# Mutating a nanobody against NAD(+) synthetase

Our target is the NH(3)-dependent NAD(+) synthetase, NadE, from Coprothermobacter proteolyticus.

Here is its sequence: MNTAMEETQRIEQFLRKALVSERKHGYLIGVSGGLDSAVVLKLLVQAVGKENVLGLILPDRDTEKKSTTLARSLLEQEKVPYKVISMTPLLRHLGVYKDMPLFLLPTRGLKESIVRRFYNDYTKKLNKPVFFAQWEEPPTQLPYFYEGIAYYRIKHRVRMATLYYYAEKNDYLLVGCTNLSERLIGFYVKYGDDVCDVAPIAHLYKTEVRQLSEYLSVPEDIRNRPPSPDLIPGITDEYSLGINYETLDQILAGLEEGKTAEDLKQLFPADIVELVINQVKFTQKLEGKPYMLKRA

And here is the starting nanobody, numbered sequentially along the chain: DVQLVESGGGLVQPGGSLRLSCAASGRTFSEYAVGWFRQAPGKEREFIGAISYSGDSTYYAVSEKGRFTISRDNSKNTLYLQMNSLRPEDTAVYYCAAEPGWFDLEDSSEYDYWGQGTLVTVSS

Every structure and effect you will meet is computed rather than measured, with each verdict resting on how a prediction model rates the interface.

## Step 1: Tyr53→Arg and Glu110→Tyr

We begin with Tyr53→Arg in the binder's CDR2 loop and Glu110→Tyr in CDR3. Predicted binding stays as poor as before. One mutation adds a positive charge and the other removes a negative one, but the model cannot place either the original or the mutant with confidence, so we have no trustworthy contacts to compare. The starting design remains our reference, the best design so far and the one we mutate next.

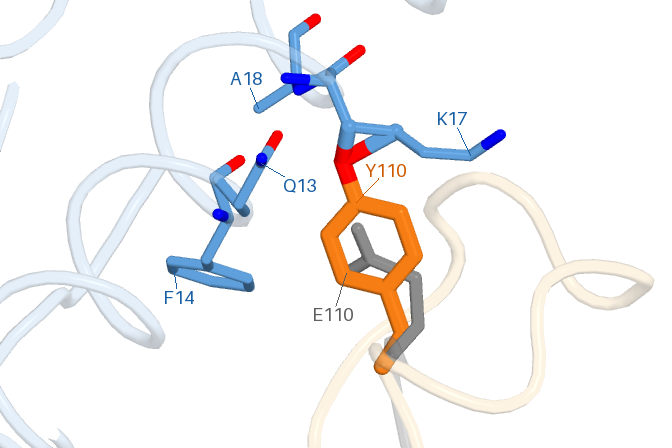
Glu110→Tyr is shown near target Gln13, Phe14, Lys17 and Ala18, with the old binder laid onto the new pose, the old side chain gray, the new one orange and target residues blue. Here and below, any dashes link polar atoms that lie close in one sampled model; the text counts only contacts that most of the models share.

## Step 2: Tyr59→Trp and Phe103→Tyr

Now take Tyr59→Trp in CDR2 with Phe103→Tyr in CDR3. The pair is predicted to leave binding unchanged. We have enlarged one aromatic side chain and added a hydroxyl to another, and the nanobody still has no settled place on the target. We keep neither mutation.

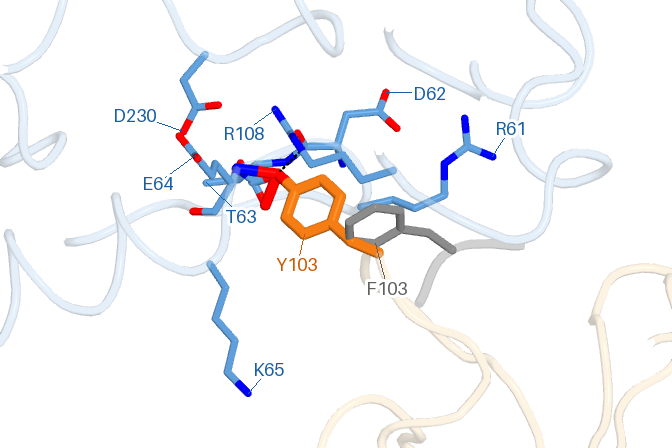
Phe103→Tyr appears with target residues including Arg61, Asp62 and Glu64, the old binder overlaid on the new pose.

## Step 3: Phe103→Tyr and Glu106→Tyr

Here Phe103→Tyr comes with a CDR3 neighbour, Glu106→Tyr. Again, predicted binding is no different from the start. Trading a carboxylate for a ring makes the loop less acidic and more aromatic, yet no reliable arrangement emerges, and the reference stands.

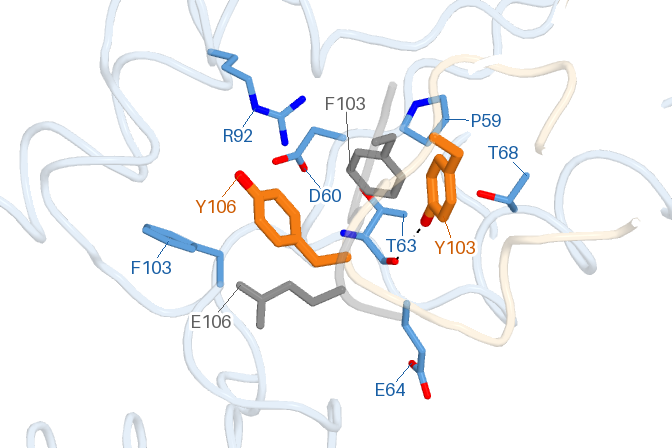
Phe103→Tyr and Glu106→Tyr are drawn with target residues including Pro59, Asp60, Glu64 and Arg92, the old binder superposed on the new pose.

## Step 4: Thr28→Ile and Phe103→Tyr

This step combines Thr28→Ile in CDR1 with Phe103→Tyr, and it is predicted to improve binding greatly. We now have a defined interface to talk about. The binder's Tyr103 rests against target Leu54 and Lys83, both in strands, and forms a hydrogen bond with target Asn170, in a helix. Tyrosine suits such a spot: its ring can lie against leucine and the hydrocarbon part of lysine, while its hydroxyl can reach a polar partner.

Be careful with the credit, though. Tyr103 is also present in steps 2 and 3, where nothing improves, and Ile28 makes no consistent contact with the target, so the contacts do not explain its part. We carry both mutations into the new reference.

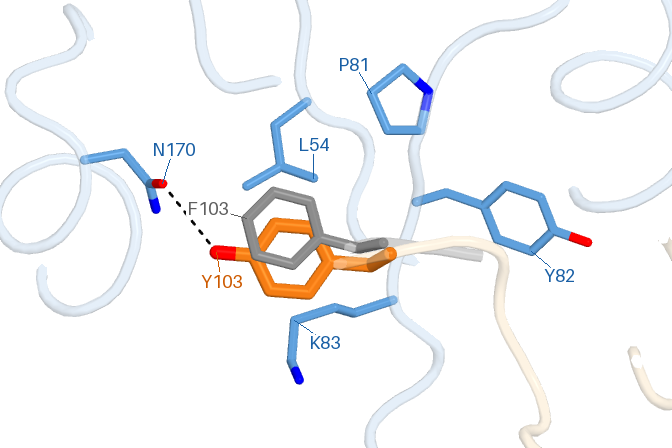
Phe103→Tyr is shown among target Leu54, Pro81, Tyr82, Lys83 and Asn170.

## Step 5: Ile28→Thr and Asp56→Arg

Next, Ile28→Thr restores the original CDR1 residue, and Asp56→Arg reverses a charge in CDR2. Together they are predicted to impair binding severely. In the reference, Ile28 has no regular partner and Asp56 only grazes target Lys79; in the mutant, the whole placement becomes uncertain. An arginine near that lysine could be repelled, but we cannot separate this from the reversion. Both mutations are dropped.

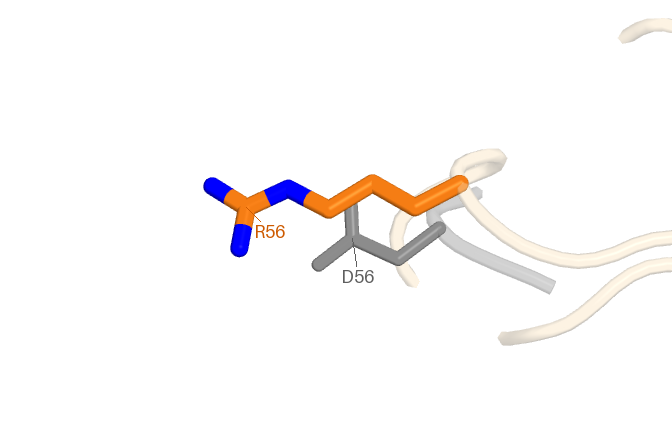
Asp56→Arg is shown with the old binder laid onto the new pose and no target residue close enough to draw.

## Step 6: Ile28→Thr and Ser57→Ile

The same Ile28→Thr now accompanies Ser57→Ile in CDR2. The prediction is another large impairment of binding. Ser57 lightly brushes target Lys79 beforehand, and afterwards no dependable interface remains. A branched hydrophobic group may sit poorly beside that charged loop residue, or the shared reversion may matter in this particular background. We stay with the design from step 4.

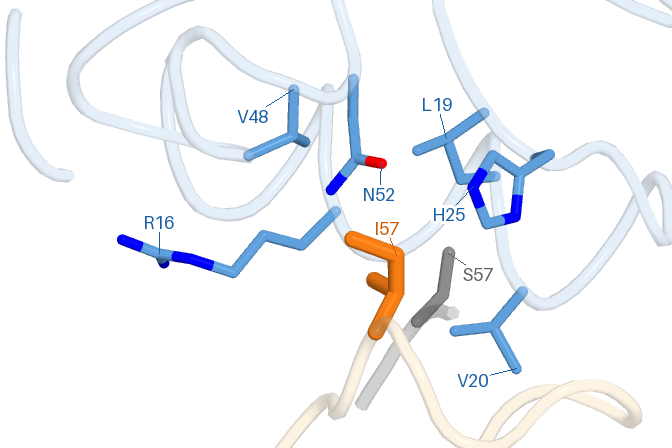
Ser57→Ile appears with target residues including Arg16, Leu19, Val20 and His25, the old binder overlaid on the new pose.

## Step 7: Arg27→Phe, Glu99→Gln and Pro100→Glu

Three mutations arrive together: Arg27→Phe in CDR1, and Glu99→Gln and Pro100→Glu in CDR3. This combination is predicted to improve binding. Positions 27 and 99 have no lasting target contact before or after, so let us follow position 100.

Proline there leans on target Val84 and makes a hydrogen bond from its backbone to target Arg72. Glutamate keeps the Val84 packing, forms a salt bridge with Arg72, and adds a hydrogen bond between its backbone and that of Val84. Chemically, it offers two things proline lacks, a negative charge and a backbone NH. Meanwhile, the binder's Glu31 trades its backbone hydrogen bond to Arg72 for packing against that residue.

Glu100 is the likeliest source of the gain, although this step does not isolate it. All three mutations join the reference.

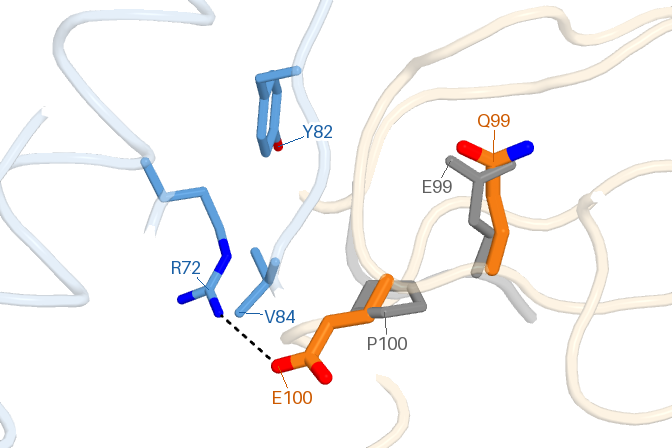
Pro100→Glu and Glu99→Gln are shown with target Arg72, Tyr82 and Val84.

## Step 8: Ser52→Thr and Tyr53→Trp

Back in CDR2, we have Ser52→Thr and Tyr53→Trp, which are predicted to impair binding sharply. In the reference, Ser52 donates a hydrogen bond to target Glu76, and Tyr53 lies across target Arg72 and Glu76, about one helical turn apart. With the mutations, the model loses confidence in the complex.

Notice that threonine keeps the hydroxyl and tryptophan keeps the aromatic character. Both are bulkier, however, which suggests that shape matters against this helix. Either could be responsible, and we keep neither.

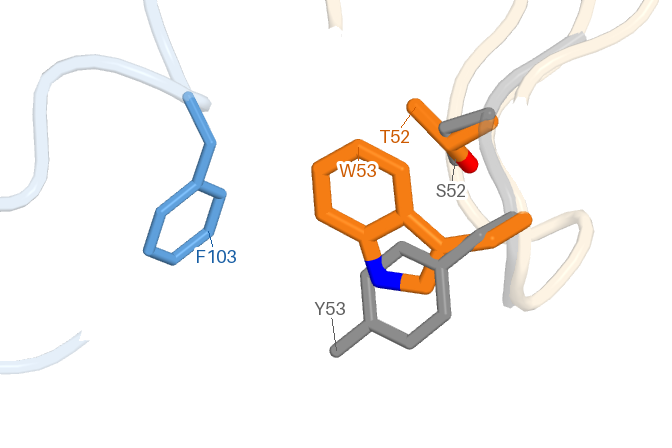
Tyr53→Trp and Ser52→Thr are drawn with the target's own Phe103, the old binder superposed on the new pose.

## Step 9: Glu31→Trp, Tyr53→Ser, Ser54→Tyr and Gly101→Thr

This step touches all three loops, with Glu31→Trp, Tyr53→Ser, Ser54→Tyr and Gly101→Thr. Binding is predicted to be heavily impaired. Beforehand, Glu31 and Tyr53 both press on target Arg72, Tyr53 also covers target Glu76, and Ser54 just reaches that glutamate. Gly101 skims the target strand from Tyr82 to Val84.

Afterwards there is no credible placement. Losing the ring at 53 may remove useful packing, while the larger residues elsewhere may crowd the interface, but four simultaneous mutations leave the cause open. The reference is unchanged.

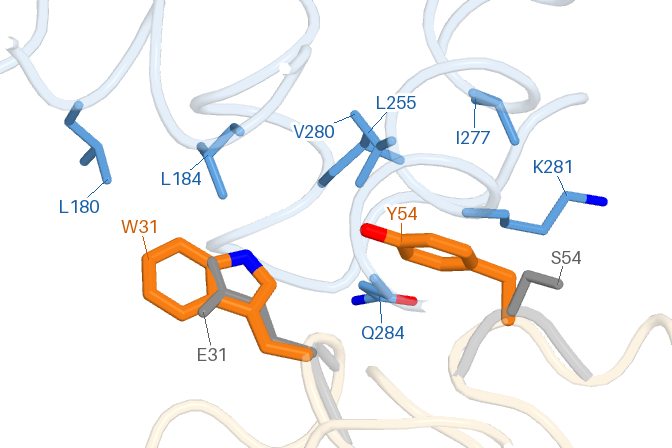
Glu31→Trp and Ser54→Tyr appear with target residues including Leu180, Leu184, Ile277 and Lys281, the old binder laid onto the new pose.

## Step 10: Ile28→Thr, Ser30→Asp, Tyr111→Trp and Asp112→Arg

Now consider Ile28→Thr and Ser30→Asp in CDR1, with Tyr111→Trp and Asp112→Arg in CDR3. The set is predicted to improve binding, and it becomes the reference. None of these positions holds a steady contact with the target in either design, so direct contacts give us no explanation. An effect on loop shape or charge distribution is possible.

We do learn that isoleucine at 28 is dispensable in this background. The reversion that accompanies large losses in steps 5 and 6 accompanies a gain here.

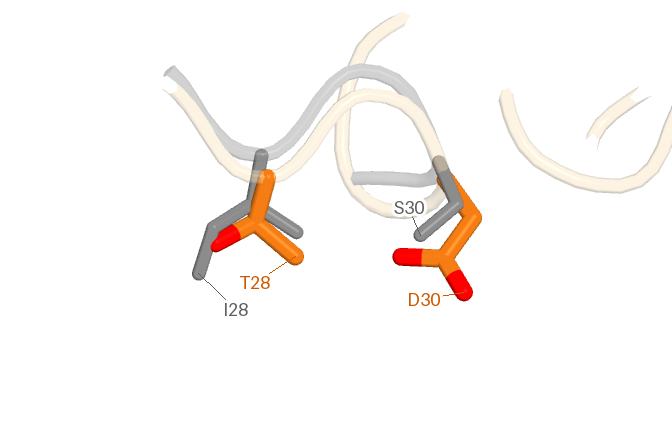
Ile28→Thr and Ser30→Asp are shown with no target residue near enough to draw.

## Step 11: Glu31→Tyr, Tyr53→Asn and Gly101→Leu

With Glu31→Tyr, Tyr53→Asn and Gly101→Leu, one in each loop, the model predicts a major impairment of binding. In the current reference, Tyr53 packs against target Arg72 and Glu76 and also hydrogen-bonds to the backbone of target Ser73. Glu31 still rests on Arg72, and Gly101 sits at the edge of the target strand.

The mutant has no well-defined binding mode. Asparagine is probably too short to do tyrosine's two jobs, and leucine may not fit where glycine does. We discard all three.

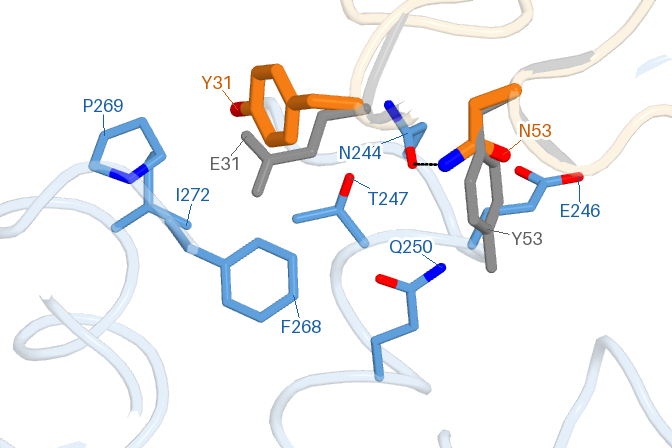
Tyr53→Asn and Glu31→Tyr are drawn with target residues including Asn244, Glu246, Gln250 and Phe268, the old binder overlaid on the new pose.

## Step 12: Glu31→Asn, Tyr53→Trp and Ser54→Tyr

What about Glu31→Asn in CDR1, with Tyr53→Trp and Ser54→Tyr in CDR2? This too is predicted to impair binding greatly. In the reference, Ser54 hydrogen-bonds to target Glu76, alongside the helix contacts of Glu31 and Tyr53. Once all three are replaced, the nanobody's position is again uncertain.

Tyrosine carries its hydroxyl much farther from the backbone than serine does, so it may be unable to make the same bond. And every large loss since step 8 includes a replacement of Tyr53, which points to that residue without isolating it. We keep the reference.

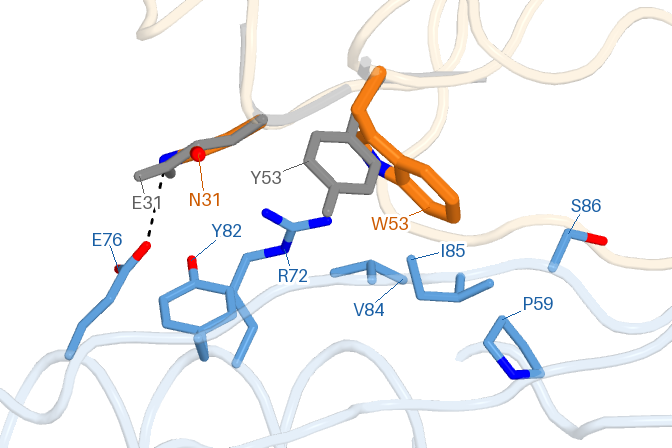
Tyr53→Trp and Glu31→Asn appear with target residues including Arg72, Glu76, Tyr82 and Val84, the old binder superposed on the new pose.

## Step 13: Thr28→Asn, Val34→Ala, Asp56→Gly and Trp111→Phe

Here we have Thr28→Asn and Val34→Ala in CDR1, Asp56→Gly in CDR2 and Trp111→Phe in CDR3. They are predicted to improve binding slightly. In the reference, Asp56 lies close to target Glu76, putting two negative charges together. Glycine removes that charge and makes only glancing contact with the glutamate.

Asn28 now just reaches target Lys65, where threonine has no stable partner, and positions 34 and 111 remain without steady contacts. Relief of repulsion is a reasonable reading, but the small gain belongs to the group. All four go forward.

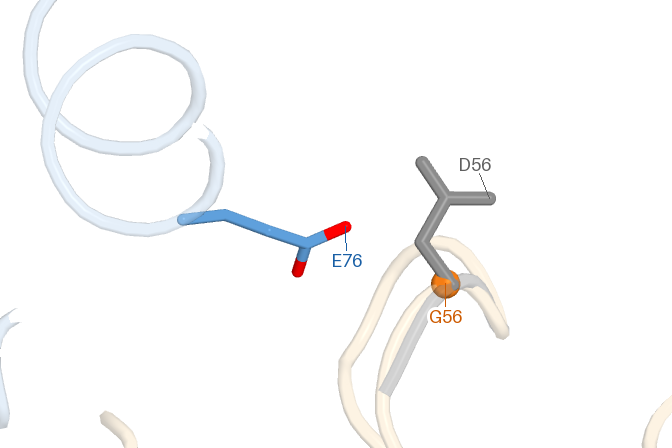
Asp56→Gly is shown beside target Glu76.

## Step 14: Ser52→Asn

A single CDR2 mutation, Ser52→Asn, is predicted to impair binding. Asparagine keeps the hydrogen bond to target Glu76 and even adds packing against it. But look at its neighbours in the binder: Tyr53 loses its hydrogen bond to the backbone of target Ser73, and Ser54 loses its own to Glu76.

The larger side chain seems to preserve its own contact at the expense of the network around it, a reading that also fits the threonine in step 8. Serine stays.

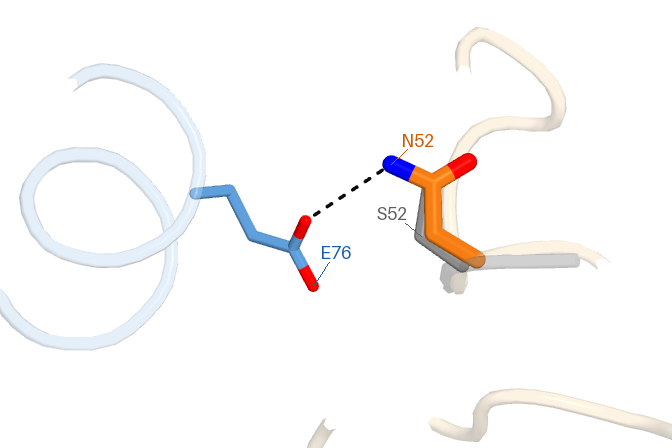
Ser52→Asn is shown with target Glu76.

## Step 15: Tyr103→Gln

In CDR3, Tyr103→Gln is predicted to impair binding drastically. The reference has the tyrosine ring against target Leu54 and Lys83, and with glutamine the model can no longer settle on a complex. Glutamine can make hydrogen bonds but has no broad ring, so we can infer that packing is much of what this position supplies. Because the mutation comes alone, we can assign the loss to it. Tyrosine stays.

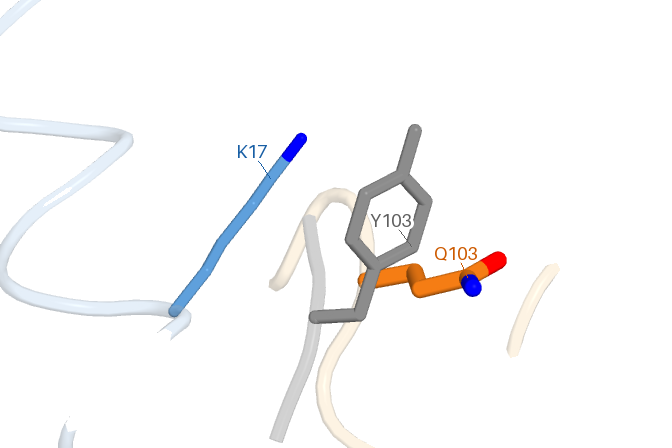
Tyr103→Gln is drawn with target Lys17, the old binder laid onto the new pose.

## The design we carry away

The best design overall is the one from step 13. It is predicted to bind far better than the start, although confidence in its interface is only moderate. It carries Arg27→Phe, Thr28→Asn, Ser30→Asp, Val34→Ala, Asp56→Gly, Glu99→Gln, Pro100→Glu, Phe103→Tyr, Tyr111→Phe and Asp112→Arg.

Here is its sequence: DVQLVESGGGLVQPGGSLRLSCAASGFNFDEYAAGWFRQAPGKEREFIGAISYSGGSTYYAVSEKGRFTISRDNSKNTLYLQMNSLRPEDTAVYYCAAQEGWYDLEDSSEFRYWGQGTLVTVSS

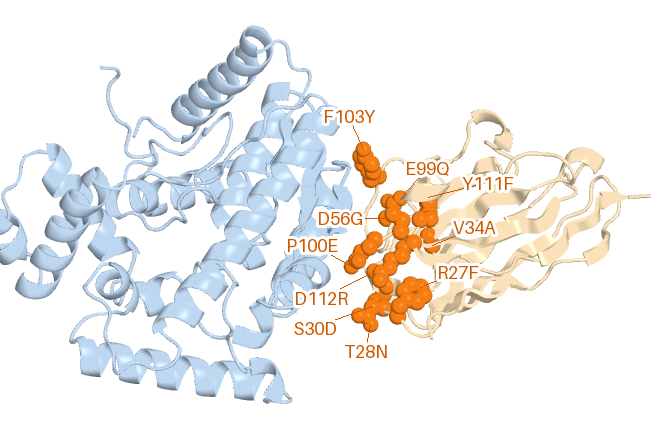
The whole final complex is shown with the target pale blue, the binder pale orange and the side chains that differ from the start as orange spheres.

So what does this target want from a binder? Along its strands, the predictions favor a CDR3 with tyrosine at 103, packed against target Leu54 and Lys83. Glu100 and Trp102 pair their backbones with target Val84 and Tyr82, respectively, and pack against those same residues. Acidic side chains meet the target's positive charges: Glu100 pairs with Arg72, Glu31 with Lys65, and Glu110 with Lys83, though none of these salt bridges is tested alone.

Against the target helix, the predictions favor small hydroxyl side chains at binder positions 52 and 54, both bonding to target Glu76. Between them sits Tyr53, covering target Arg72 and Glu76 and reaching the backbone of Ser73. More tentatively, they favor a small, uncharged residue at 56 and keeping glycine at 101.

The clearest things to avoid are trading the ring at 103 for a flexible polar side chain and enlarging Ser52. The predictions also disfavor replacing Tyr53 together with its neighbours at the interface, even when the substitutions look conservative.